A binder for this site on a Thermoleophilia polyketide cyclase has to grip a largely nonpolar surface with few charged groups to pair with. Glycines and alanines leave shallow stretches between larger hydrophobic side chains, along a helix and a neighbouring loop and strand. All structures and binding outcomes described here are computed predictions, and none has been measured experimentally.

Target sequence: MRTFTAHTTVKGRHEDVFVTLIDPDCIRRWSPVDFEVEHLDGERLEAGGQARVVGRLAGLRVGFDVDVVEADGERLTLVAAGPIDLDVGYRVAPAGDGSEITASVSVRRASGFSGRVLAGATDALLAGGALEAALGRIARHAEDTEFALAC

Starting binder sequence: NFPPGMSGAEQREALRLRPIREARIAVILEEVEAVPADEVSEEQLLGQLSWIQRTGIETETAQAAMARIRELLVEVRALRAQ

The predicted pose of the binder on its target:
């Protein structure tokens, strides 16, 4: 199991930045992949809540059952189960006049052909800096008045 | 090589994504070389083939992956006919 981490800073209050991580409409705007949310407890990711997310990745139809472990305004912790099992964490804190974001992703295991393709592709992307790039997209989203208003 | 009507911003995004897509194709090749025909479905293989084709990447790795997928499709279809 490998864990990838990334860190960035962003202009904006940490409370507003945290909202961009838990609101599905905001997530679709900064996410590099498209997913359909088939089910979500409540309107946003909330501790103890569940979601089901389905999409097509690299030509494979994949679904994930997501459990939200923490969502307390500073920490977001998700466990996703599907063709691959993922642990995802975000931490948002004040930093100077803005905020800082730390993200982590662990791929725990892979199941079947779809799982092996996804796990190998995910490891390659994360080793190539995809998590840092995703944090950059989040930061630009939070700082761009036009995108912030749309969330 | 870009589809008609693609904006400049979309073209830059496609170029940015090319190394990522090439890495995914390399993983696909590794997996289709190893997978038994009774552990993969026609839907999975057709999806993979179509996706590689849509990237427009014509590297040796991409061509090998597509060739192996086509061989597997024949085997999978033969198993379904039994």

In this 82-residue minibinder, Ile20, Arg24 and Val27 of helix 1 follow the target helix from Leu125 to Val117, and Glu31 forms a salt bridge with target Arg116. Binder Glu31, Val32, Val35, Val40, Gln44 and Gln48 surround target Phe113, while Trp51 of helix 2 rests on target Ala58 and Gly59. Each candidate is made from, and compared with, the best design so far, called the template.

With Ser7→Thr + Gln48→Leu, predicted affinity rises. Leu48 gives up glutamine's hydrogen bond to the backbone of target Ala58 but stays against target Leu60 and Phe113, which plausibly prefer a nonpolar partner. Loop residue 7 makes no lasting target contact, so Leu48 is the likelier cause, though it is not tested alone. Both mutations enter the template.

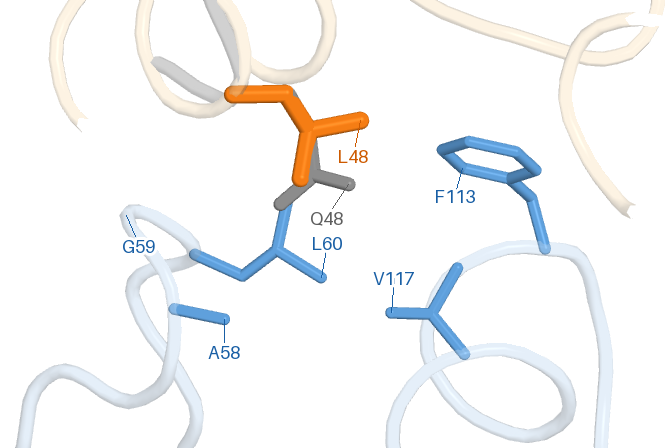
Gln48→Leu, with the old side chain gray, the new one orange, and target residues, including Ala58, Leu60 and Phe113, blue. Here and below, any dashes link polar atoms that lie close in one sampled model; only those that persist from model to model count as bonds in the text.

Val32→Leu is predicted to be neutral and is not kept. Either helix 1 side chain touches target Phe113, while binder Gln44 loses its contact with that ring, so the extra carbon seems to bring no net gain.

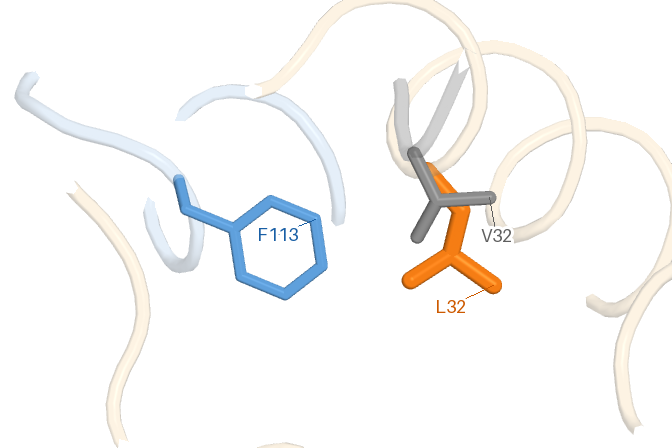
Val32→Leu beside target Phe113.

The Ile28→Phe + Leu48→Met candidate underperforms severely in silico. In helix 1, Ile28 only grazes target Val117, whereas Phe28 lies against it and Ala58. Met48 also reaches Val117. However, binder Val27 loses Val117 and Gln44 loses Phe113, suggesting that the new contacts crowd out existing packing.

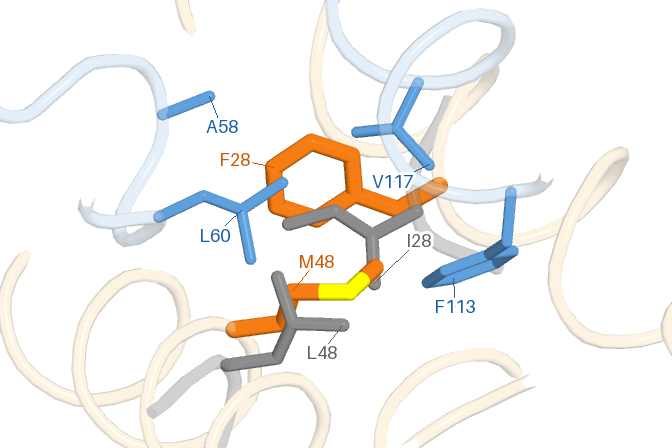
Ile28→Phe + Leu48→Met with target Ala58, Leu60, Phe113 and Val117.

Glu31→Leu makes predicted affinity fall sharply. Glutamate lies along target Phe113 and Val117 while pairing its charge with Arg116. Leucine cannot form that salt bridge, which may explain why the binder no longer has a reliable modelled position.

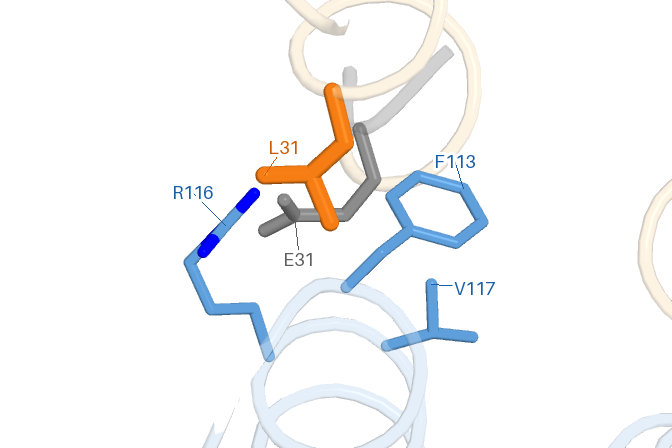
Glu31→Leu with target Phe113, Arg116 and Val117.

Trp51→Phe leaves predicted affinity about the same, and the template stands. The smaller ring still covers target Ala58 and Gly59, so this contact apparently does not require the whole indole.

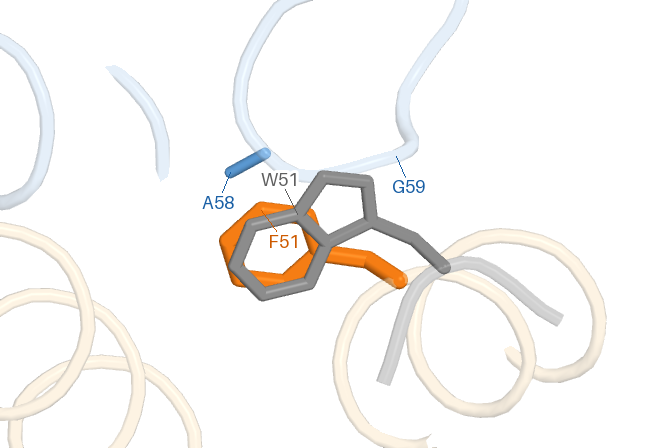
Trp51→Phe beside target Ala58 and Gly59.

Val35→Met + Val40→Tyr is predicted to be strongly deleterious. Both loop valines touch target Phe113 in the template, but the candidate cannot be placed with confidence. Larger side chains may overfill the space around the ring, although this pair does not separate their effects.

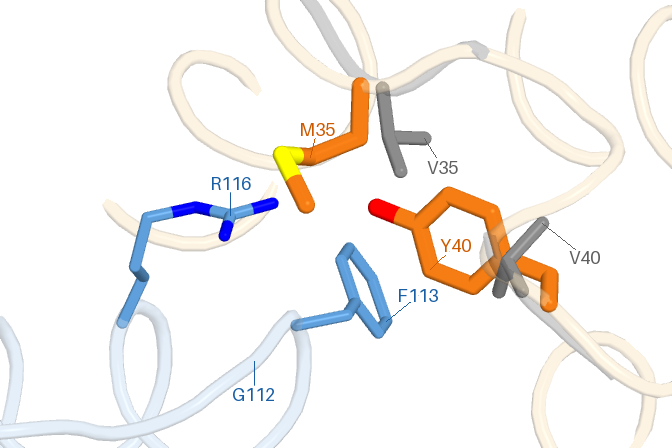
Val35→Met + Val40→Tyr overlaid on the template's pose, near target Phe113 and Arg116.

For Trp51→Phe + Arg80→Ala, predicted affinity is essentially unchanged, and neither mutation is retained. Phe51 here touches target Ala58 but not Gly59. Position 80, in helix 3, has no persistent target contact with either side chain.

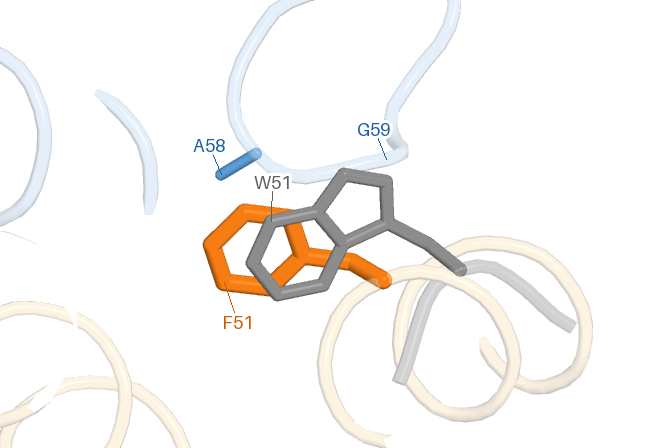
Trp51→Phe with target Ala58 and Gly59.

The Ile28→Leu + Leu48→Tyr candidate is predicted to bind far more weakly. Leu48's packing against target Leu60 and Phe113 and Ile28's light touch on Val117 give way to an uncertain arrangement. Tyrosine may be too bulky here, though altered branching at position 28 could also matter.

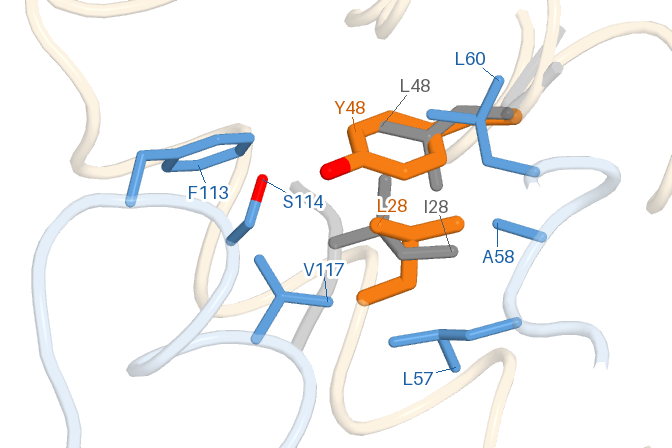
Ile28→Leu + Leu48→Tyr near target Ala58, Leu60, Phe113 and Val117.

With Val27→Tyr + Trp51→Gln, predicted affinity is much lower, and no dependable complex emerges. Val27 sits against target Val117 and Gly120, where the close approach of the helices probably leaves little room for tyrosine. Gln51 also removes the aromatic face from the target loop, so either mutation could be responsible.

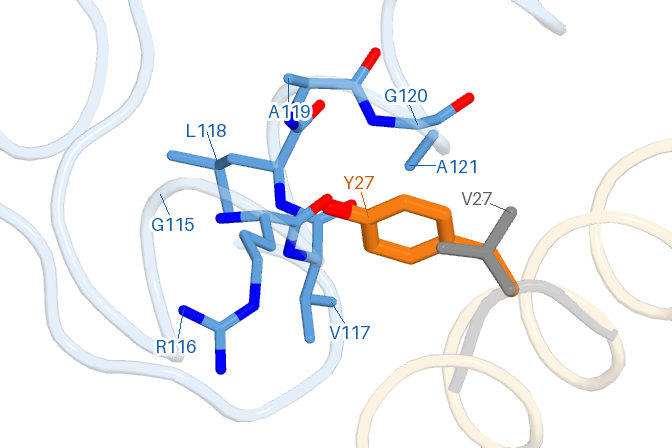
Val27→Tyr superimposed on the template's pose, near target Val117, Gly120 and Ala121.

Glu22→Ala has no appreciable effect on predicted affinity and is set aside. Although it belongs to helix 1, this position does not steadily engage the target before or after mutation.

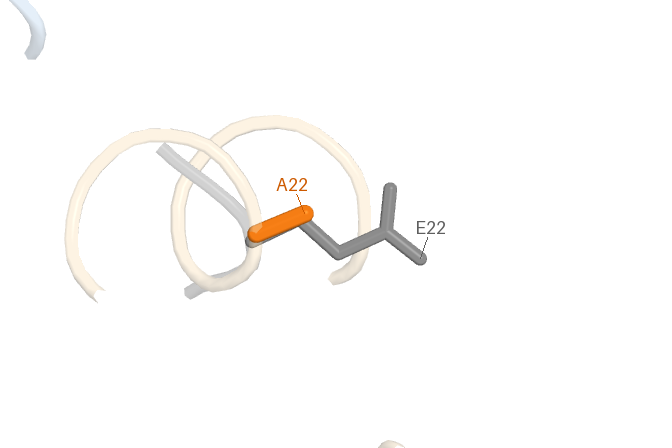
Glu22→Ala, with no target residue near enough to draw.

Val27→Glu + Trp51→Tyr lowers predicted affinity steeply. The template's contacts, from Val27 to target Val117 and Gly120 and from Trp51 to the target loop, have no well-defined counterpart in this candidate. Tyrosine preserves an aromatic ring, whereas glutamate brings charge into a nonpolar contact, a plausible but unisolated cause.

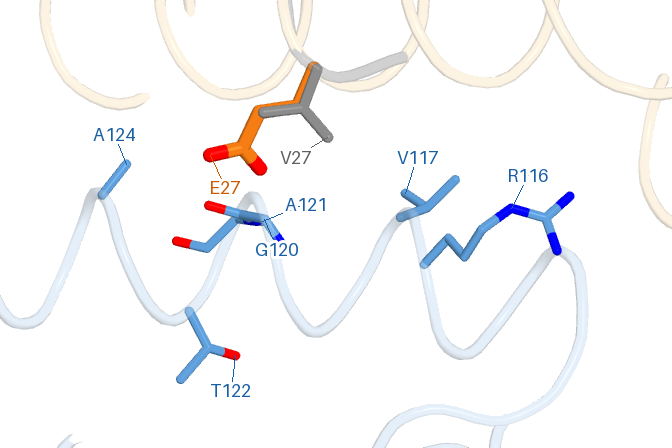
Val27→Glu overlaid on the template's pose, near target Val117, Gly120 and Ala121.

The Val35→Ile + Leu48→Ile candidate underperforms in silico. Both positions still touch target Phe113, and position 48 keeps Leu60, so the contacts do not explain the decline. Side-chain shape may matter even among similar hydrophobic residues.

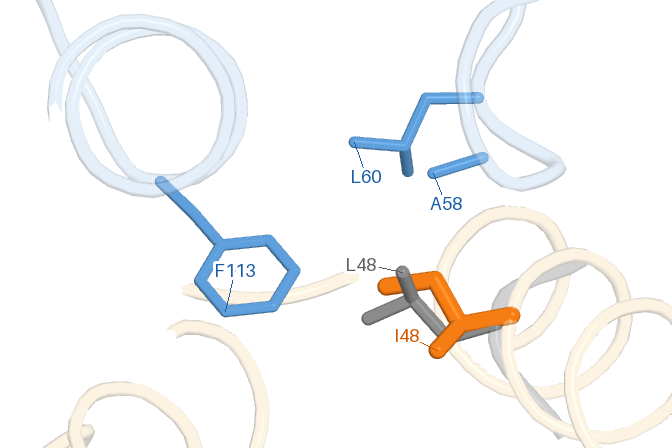
Leu48→Ile with target Ala58, Leu60 and Phe113.

After Glu31→Arg + Glu39→Lys, predicted affinity falls a long way, and the binder's placement becomes uncertain. Arg31 would face target Arg116 with a like charge in place of the salt bridge. Loop residue Glu39 only brushes target Phe113, so position 31 is the stronger suspect, consistent with Glu31→Leu.

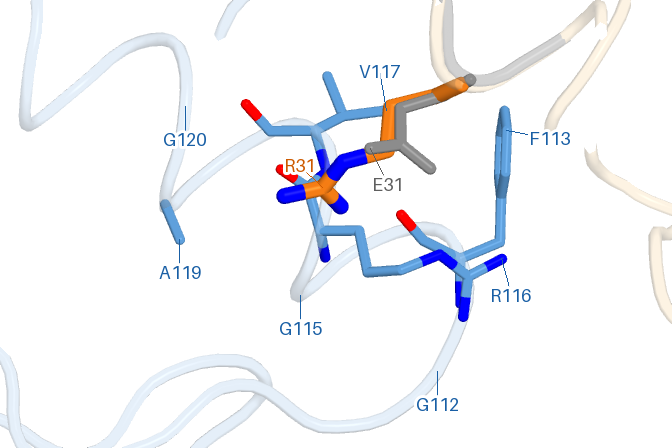
Glu31→Arg laid onto the template's pose, near target Phe113, Arg116 and Val117.

The Trp51→Tyr + Arg80→Ala candidate is predicted to bind far more tightly and becomes the template. Tyr51 keeps target Ala58 but releases Gly59, and Ala80 makes no stable target contact. In helix 1, Ile20 gains target Ala124 and Gly128, Arg24 gains a hydrogen bond to the Ala121 backbone, and Val27 loses Val117.

This candidate differs from the neutral Trp51→Phe + Arg80→Ala only by a hydroxyl, which points to tyrosine, at least alongside Ala80. No hydrogen-bond partner for the hydroxyl is evident, so it may act by shifting how the binder sits. The comparison also casts further suspicion on Glu27 in the earlier Val27→Glu + Trp51→Tyr pair.

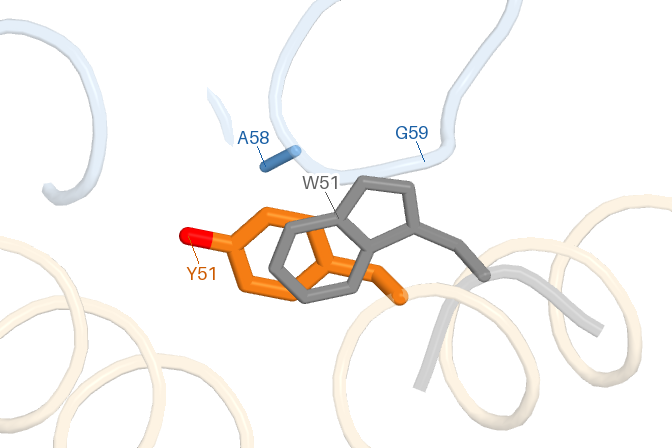
Trp51→Tyr beside target Ala58 and Gly59.

Asp38→Ser is predicted to be neutral and is not adopted. Neither side chain at this loop position holds a contact with the target, so the charge appears dispensable.

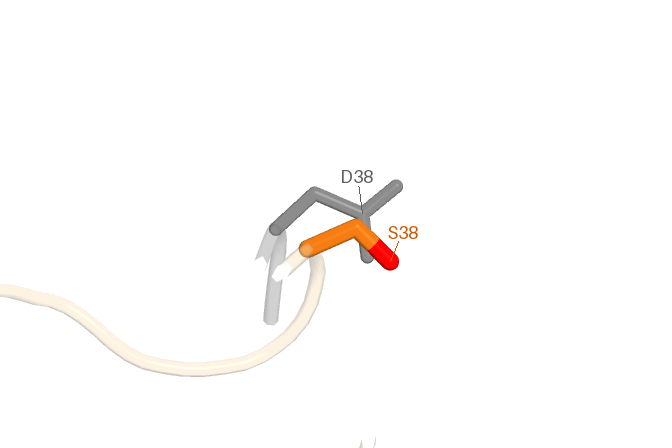
Asp38→Ser, with no target residue within drawing range.

Val35→Met alone is predicted to be highly deleterious. Valine's contact with target Phe113 is replaced by a poorly defined complex, suggesting that a long side chain does not fit. This mutation could account for the earlier result with Val40→Tyr, whose own effect remains unknown.

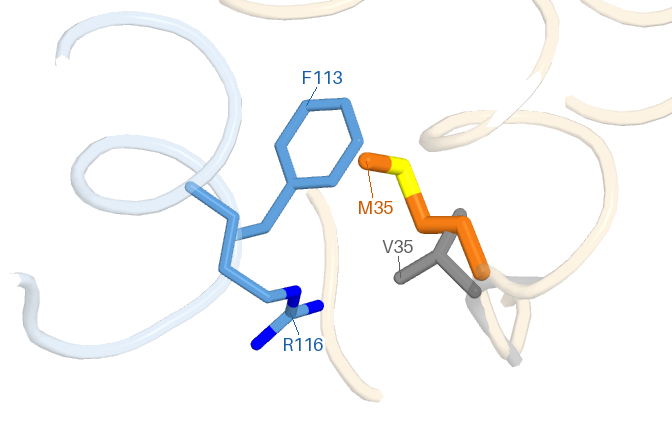
Val35→Met superimposed on the template's pose, near target Phe113 and Arg116.

With Glu58→Thr, predicted affinity holds level and the template is unchanged. This binder loop position has no sustained contact with the target as either residue.

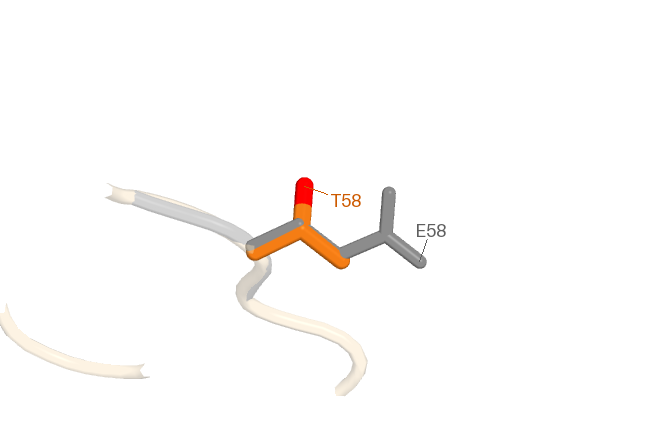
Binder Glu58→Thr, with no target residue close enough to show.

Ile20→Thr + Tyr51→Glu gives much lower predicted affinity. The smaller, more polar Thr20 keeps target Ala124 and Leu125 but loses Gly128, and binder Arg24 loses its hydrogen bond to the target backbone. Glu51 touches target Ala58 and Gly59, which offer no countercharge. Both mutations plausibly weaken nonpolar packing, in unknown proportions.

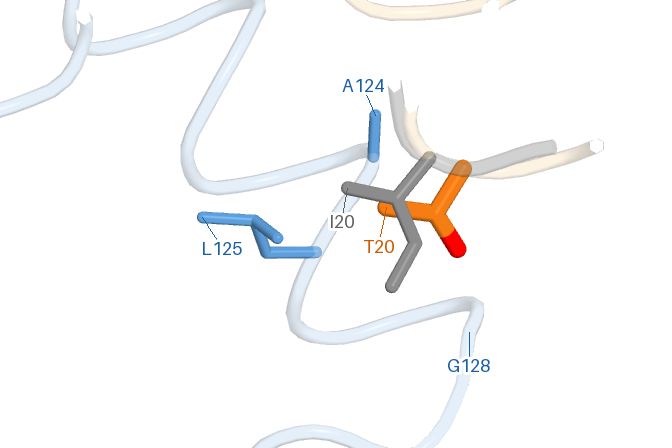
Ile20→Thr with target Ala124, Leu125 and Gly128.

Arg24→Ile outperforms the template in silico and is carried forward. Isoleucine forfeits the hydrogen bond to the backbone of target Ala121 but still rests on that residue, and binder Val27 regains target Val117. A compact hydrophobic side chain probably suits this alanine-rich stretch better than a long, charged one.

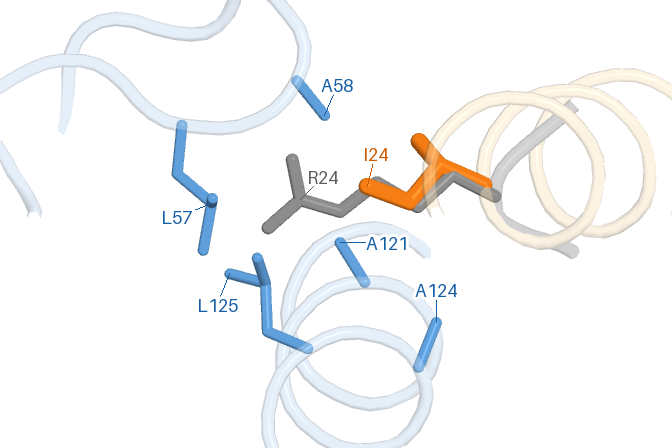
Arg24→Ile near target Ala121, Ala124 and Leu125.

The best design overall carries Ser7→Thr + Arg24→Ile + Gln48→Leu + Trp51→Tyr + Arg80→Ala. Its predicted affinity is far higher than that of the starting binder, and its interface is modelled with confidence.

Final binder sequence: NFPPGMTGAEQREALRLRPIREAIIAVILEEVEAVPADEVSEEQLLGLLSYIQRTGIETETAQAAMARIRELLVEVRALAAQ

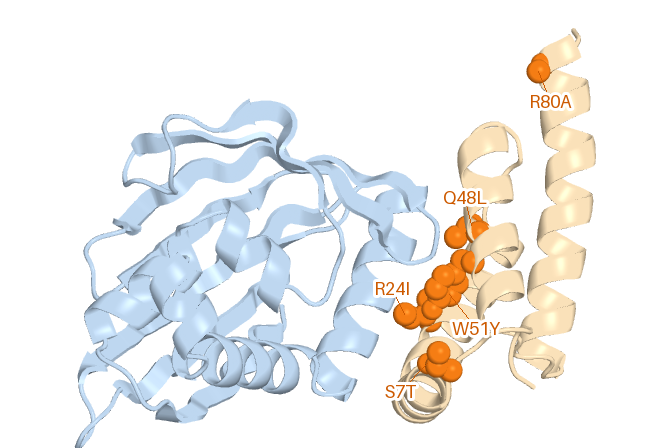
The whole final complex, with the target pale blue, the binder pale orange, and side chains that differ from the start as orange spheres.

Against this target, the predictions favor a compact aliphatic stripe of binder Ile20, Ile24 and Val27 along the target helix, followed by Glu31 to pair with target Arg116. Around target Phe113 they favor valines at binder positions 32, 35 and 40, with leucine tolerated at 32, together with Leu48 and the unvaried Gln44, both of which also reach target Leu60. Position 51 is best filled by an aromatic ring against target Ala58, preferably tyrosine. At positions 24 and 48, well-fitting hydrophobic side chains appear more useful than hydrogen bonds to the target backbone.

The predictions disfavor removing the acid at position 31 or placing methionine at 35. On the less certain evidence of paired mutations, they also disfavor bulk or charge at 27, larger or differently branched replacements for Ile28 and Leu48, threonine at 20, and nonaromatic polar residues at 51. Removing charges outside the interface, as at binder positions 22, 38 and 58, makes little predicted difference.